Researcher: The target is a MerR family transcriptional regulator from Pedobacter, possibly just one domain of it: MENENLVLIAKFCLHYGVEPSFISALHDFGLISRLEIYQEHYLSVDDIRDVERMARLHYDLGINLEGIDAIATLLKQIDVLQQELMVAKNGLISFAPPAAGDDHNQINP

The starting design is an 83-residue minibinder: PPGQEVIVRLSAYNMTQRVTITAEDADISVYDDKTGREVEPLERTREGGITVVILRIKNMTVRIVIRSKTDEEPPFSIRLERQ

Predicted structure:
């Protein structure tokens, strides 16, 4: 297994209509990871959605790299909070008795 | 030399990346590309000819050297998870 989870940056740029210079700017600013193997540059498939979003923010909305970074940070914070909420909800469900509503009776259904 | 060693450079700035490198019949060494110092992995396992290295990198470029134990280029994979 070699590179099935990696995408050539040149191929990504052709597919999404993105200038290679924009990808370089994202990388130099520190917004994406870039891999180099045998003098070719790749993105991880795991990053494609994020890079596509950053391209839309830049090309469609004219948002600069600092703004893109702020948006990426806020989206990460939202993801973390959503995960914490899911954990808290699962804790409340475990505390609340199933269907019967009787939590001092933990006789396992 | 070509065919026995694969060098992967990975850059991660302003982010934390969890990196999983898997290779068959190979040794995996990781260095800070700027300083040359070896980077200590979070986890290293070796079973059945499969070596797995997991690292966390932040604000750096790493040089990952995958050296085959055979006379052929080592099969490998790299997975990234942004933290």
């Amino acid at each position: 297994m070699e590179n099935e989870n990696l995408v050539l940056i040149a191929k990504f740029c052709l597919h999404y209509g993105v200038e290679p210079s924009f990808i370089s700017a994202l990388h130099d600013f520190g917004l994406i990871s870039r891999l180099e193997i045998y003098q070719e540059h790749y993105l991880s498939v795991d990053d494609i959605r994020d890079v596509e979003r950053m391209a839309r923010l830049h090309y469609d909305l004219g948002i600069n790299l600092e703004g893109i970074d702020a948006i990426a940070t806020l989206l990460k914070q939202i993801d973390v909070l959503q995960q914490e909420l899911m954990v808290a909800k699962n804790g409340l469900i475990s505390f609340a008795p199933p269907a019967a509503g009787d939590d001092h009776n933990q006789i396992n259904p | 030399p070509p065919g026995q060693e694969v060098i992967v450079r990975l850059s991660a700035y302003n982010m934390t990346q969890r990196v999983t490198i898997t290779a068959e019949d190979a040794d995996i060494s990781v260095y800070d590309d700027k300083t040359g110092r070896e980077v200590e992995p979070l986890e290293r396992t070796r079973e059945g000819g499969i070596t797995v290295v997991i690292l966390r990198i932040k604000n750096m470029t790493v040089r990952i050297v995958i050296r085959s134990k055979t006379d052929e280029e080592p099969p490998f994979s790299i997975r990234l998870e942004r933290q």

Where does it sit?

Modeller: Its first strand pairs with the target's strand at R34 and E36, with V8 and L10 against target L35. The following loop lies near target F29 to S33, and its seventh strand reaches target N5, S44 and D46. Residues I don't label as target are the binder's. All structures and binding effects here, however plausible, are computed rather than measured.

Researcher: After R9T+M15Y, how well does it bind?

Modeller: About as well as before, by prediction, so the start remains the working design. T9 keeps the backbone hydrogen bond to target E36, which needs no particular side chain. Y15 trades methionine's contact with target L31 and I32 for hydrogen bonds to target S33 and D47.

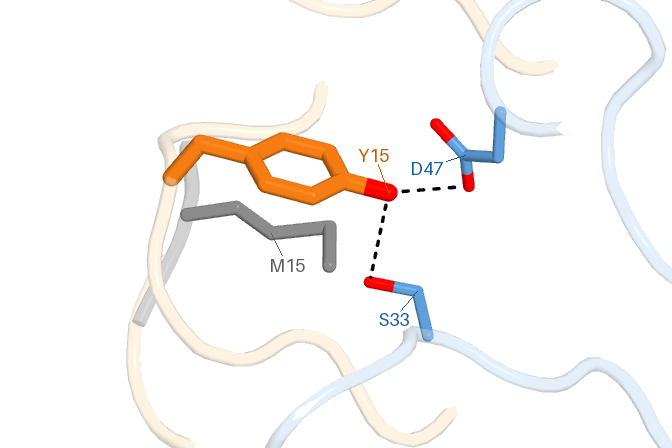
M15Y near target S33 and D47, with the old side chain gray, the new one orange and target residues blue. These views use one predicted model apiece and draw its polar contacts as dashes; the description keeps to bonds found in a majority of the models.

Researcher: Should I prioritize E73Y+I78V?

Modeller: No, predicted binding falls. Y73 only grazes target Y38, where glutamate made a hydrogen bond. The smaller V78 still meets target L35, but the backbone bond to target N5 goes. Either loss could matter.

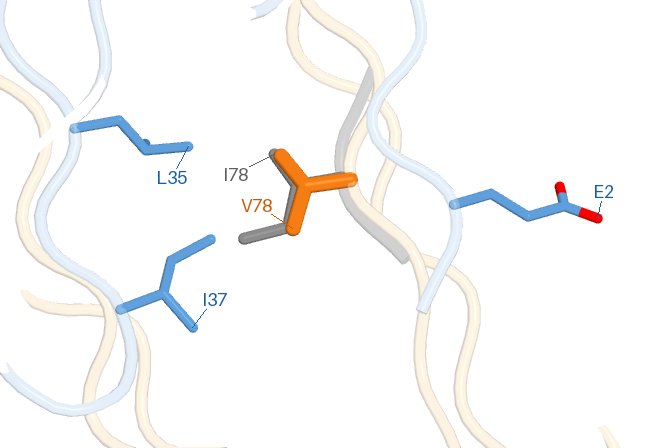
I78V with target E2, L35 and I37.

Researcher: Is binding lost with R79Y+R82Q?

Modeller: Yes, it declines in the model. Y79 still rests against target N5 but cannot replace arginine's salt bridge to target D46. Q82 loses a faint contact with target L31 and D50. Removing positive charge beside these aspartates is a likely cost.

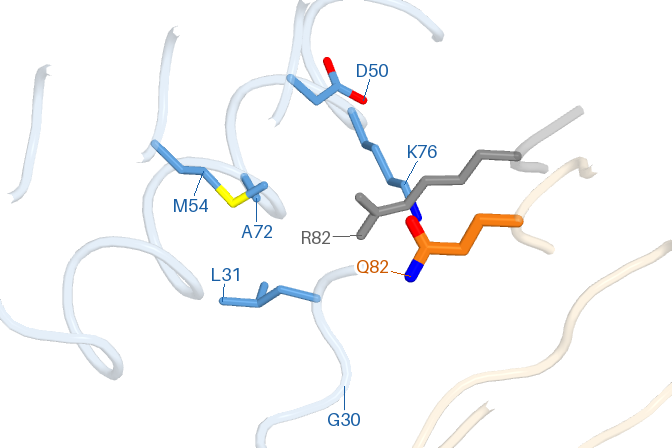
R82Q with target G30, L31, D50, M54, A72 and K76.

Researcher: What does S11E+F76Y do to affinity?

Modeller: It raises predicted affinity, making this the working design. E11 keeps serine's contacts and adds a hydrogen bond to target H27 and a salt bridge to target R34. The ring at 76 moves from target I37 to target N3, and R9 gains a salt bridge with target E36. Charge pairing may help, though the two changes aren't separated.

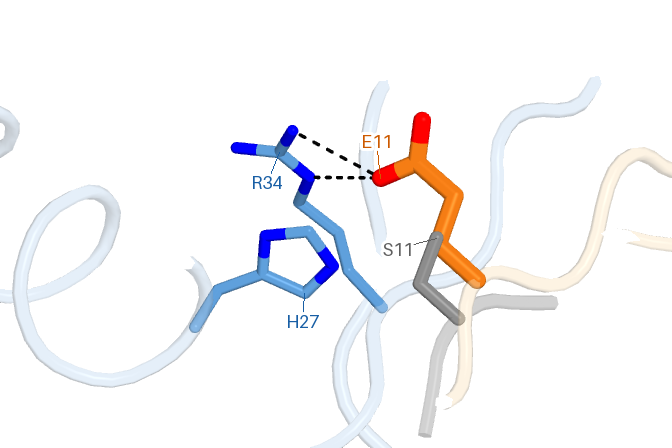
S11E beside target H27 and R34.

Researcher: Is Q17A+I78A deleterious?

Modeller: Yes, severely so in the prediction. A17 loses a light touch on target S33. A78 gains a backbone bond to target N3 but gives up isoleucine's contact with target L35, probably leaving that hydrophobic patch less well covered.

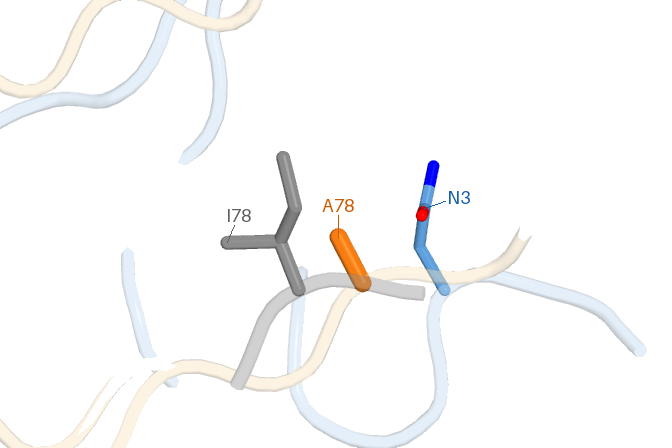
I78A with target N3.

Researcher: True or false: Q17T+Y76L would outperform the working design.

Modeller: False, it is expected to underperform badly. T17 brushes target S33 much as glutamine did, while L76 loses tyrosine's contact with target N3. E73's hydrogen bond to target Y38 also goes. The ring may help seat this region, but Q17T could contribute too.

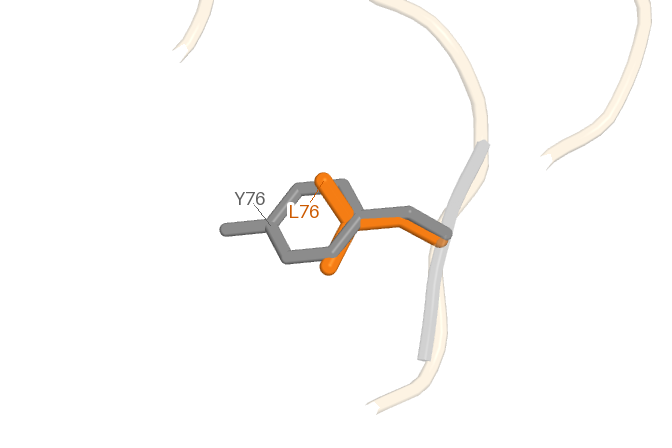
Y76L, with no target residue close enough to draw.

Researcher: How well does it bind with Q17A alone?

Modeller: Less well, the model suggests. Beyond the light contact with target S33, the bonds from R9 to target E36's side chain and from E11 to target H27 go, so glutamine may support its neighbours. The drop is smaller than with Q17A+I78A, implying that I78A carries its own cost.

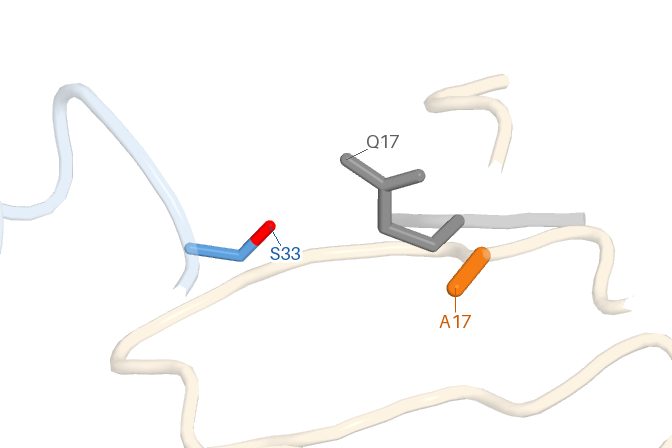
Q17A near target S33.

Researcher: Should I prioritize E11S+M15G?

Modeller: Yes, predicted binding rises, and this becomes the working design. The contacts don't readily explain it: S11 loses the salt bridge to target R34, and G15 loses methionine's contact with target I32 and S33. Y13 does gain contact with target G30 and a backbone bond to target S33, so glycine may let the loop settle differently.

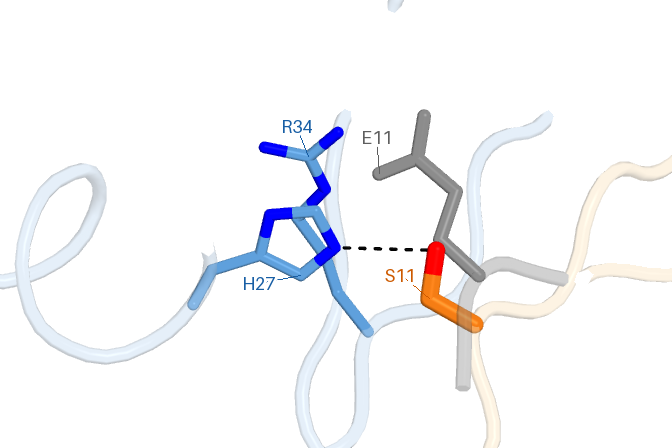
E11S beside target H27 and R34.

Researcher: Is binding lost by going back with S11E?

Modeller: No, the prediction shows a gain, so this is the new working design. E11 loses serine's hydrogen bond to target H27 but restores the salt bridge with target R34. R9 again pairs its charge with target E36, and Y13 shifts onto target L31 and I32. This isolates glutamate's benefit and points to M15G as the source of the previous gain.

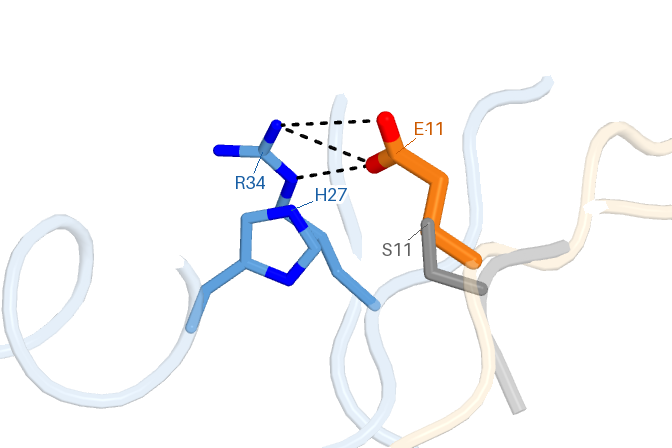
S11E with target H27 and R34.

Researcher: What does E5D+E11W do to affinity?

Modeller: It sharply reduces computed affinity. Position 5 skims target Y38 either way. W11 spreads over target H27, R34 and E36 but forfeits the salt bridge, and Y13 leaves target L31 and I32. Bulk seems a poor substitute for charge, though E5D may also matter.

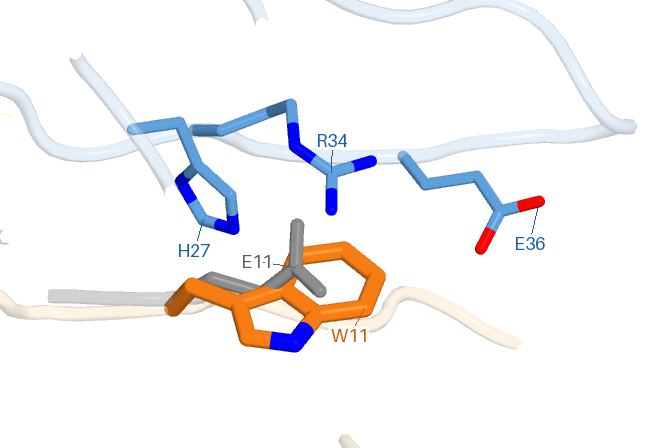
E11W against target H27, R34 and E36.

Researcher: Is E11W+P75V deleterious?

Modeller: Yes, strongly, as modelled. V75 loses proline's contact with target M1, and W11 again trades the salt bridge for broader contact. Both tryptophan variants displace Y13 and break N14's backbone bond to target G30, making E11W the common suspect, although it never appears alone.

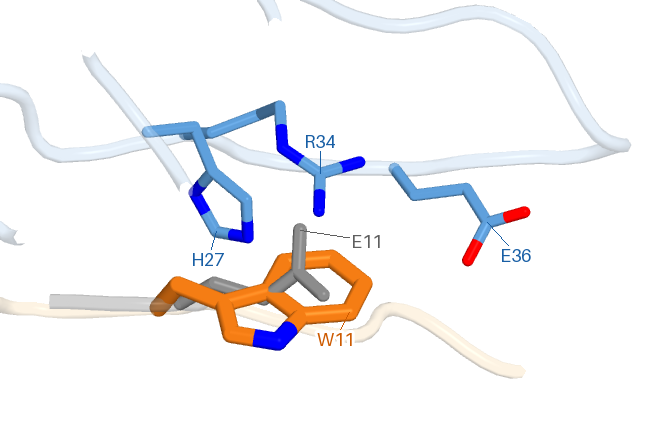
E11W with target H27, R34 and E36.

Researcher: True or false: V8T+E24Q would beat the working design.

Modeller: False, it is predicted to fall far short. T8 keeps contact with target I37 but loses target L35, while position 24 stays marginal to target M1. Threonine is shaped like valine but swaps a methyl for a hydroxyl, which probably suits this hydrophobic spot poorly.

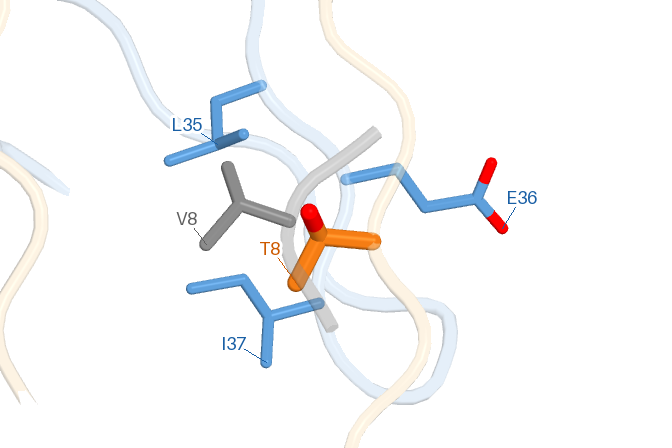
V8T with target L35, E36 and I37.

Researcher: How does it bind after A12L+L80R?

Modeller: Much less well, in the prediction. L12, where alanine just skimmed target S33, makes a backbone bond there and reaches target H27, but Y13 loses its contacts with target L31 to S33. R80 gains a salt bridge to target D47 while losing leucine's contact with target S44 and the backbone bond to target D46. The new contacts apparently don't repay those displaced.

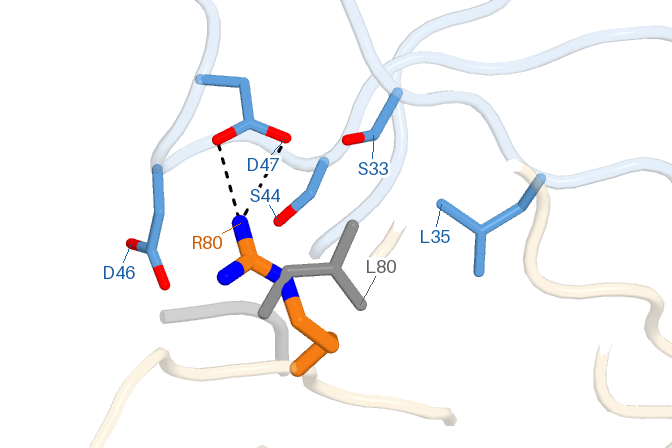
L80R with target S33, L35, S44, D46 and D47.

Researcher: Should I prioritize V8N+E11D?

Modeller: No, expected binding falls steeply. Polar N8 loses target L35, as threonine did. D11 retains the salt bridge to target R34 but, being shorter, no longer lies against target H27. Keeping the charge doesn't rescue this pair, and either change could be responsible.

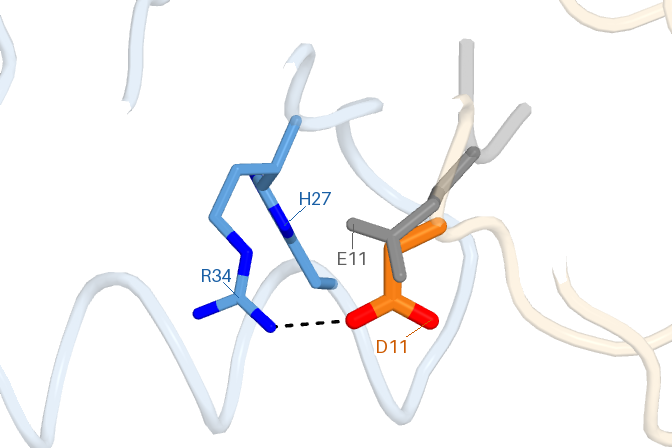
E11D beside target H27 and R34.

Researcher: Is binding lost with Y13M+E73I?

Modeller: No, it is predicted to be roughly preserved, and the working design stays. M13 keeps tyrosine's contacts with target L31, I32 and S33, suggesting the ring is optional. I73 loses the hydrogen bond to target Y38, and R82 loses salt bridges to target D47 and D50, without a net penalty.

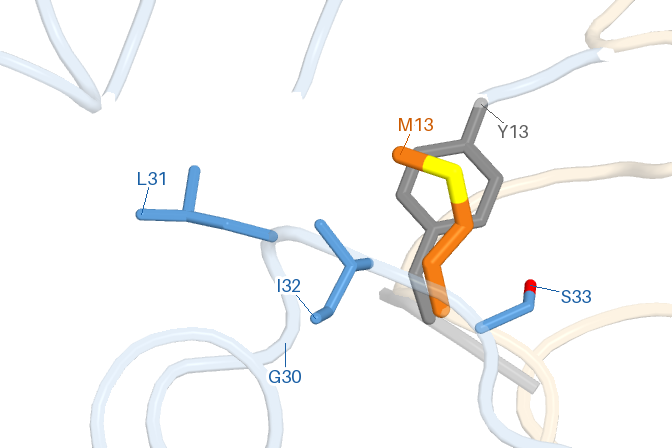
Y13M with target G30, L31, I32 and S33.

Researcher: What does Y13T+E73L do to affinity?

Modeller: It lowers modelled affinity a great deal. T13 meets target H27 and hydrogen-bonds to target I32's backbone, but no longer nestles against target L31 and I32. L73 loses the bond to target Y38. Since the isoleucine variant tolerated that loss, the small, polar threonine is the likelier cause.

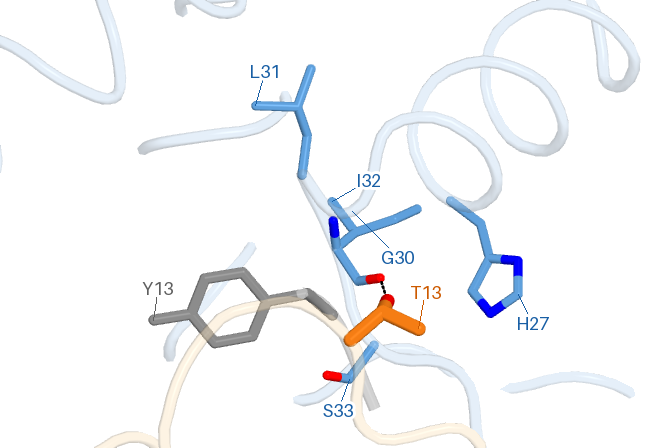
Y13T with target H27, G30, L31, I32 and S33.

Researcher: Which design comes out best overall?

Modeller: The one carrying S11E+M15G+F76Y, with a confident modelled interface and far better predicted binding than the start: PPGQEVIVRLEAYNGTQRVTITAEDADISVYDDKTGREVEPLERTREGGITVVILRIKNMTVRIVIRSKTDEEPPYSIRLERQ

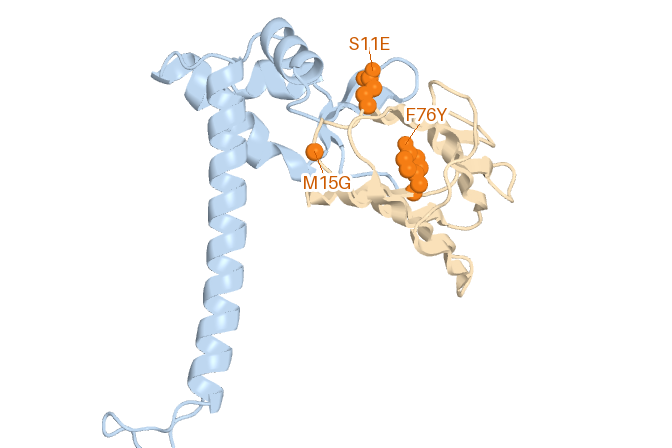
The final complex, target pale blue and binder pale orange, with side chains that differ from the start as orange spheres.

Researcher: What does this target want from a binder?

Modeller: The predictions favor backbone pairing from positions 9 and 11 to target E36 and R34, with glutamate at 11 reaching both target R34 and H27. They favor hydrophobic V8, L10 and I78 around target L35, a large side chain such as tyrosine or methionine at 13 against target L31 and I32, glycine at 15, and glutamine at 17 near target S33. With less certainty, since these were changed only in pairs, they support Y76 by target N3, R79 by target D46 and L80 by target S44.

They argue against alanine at 17 or 78 and, more tentatively, against polar residues at 8, tryptophan or aspartate at 11, and threonine at 13. Extra contacts offer no predicted advantage when they come at the expense of this core.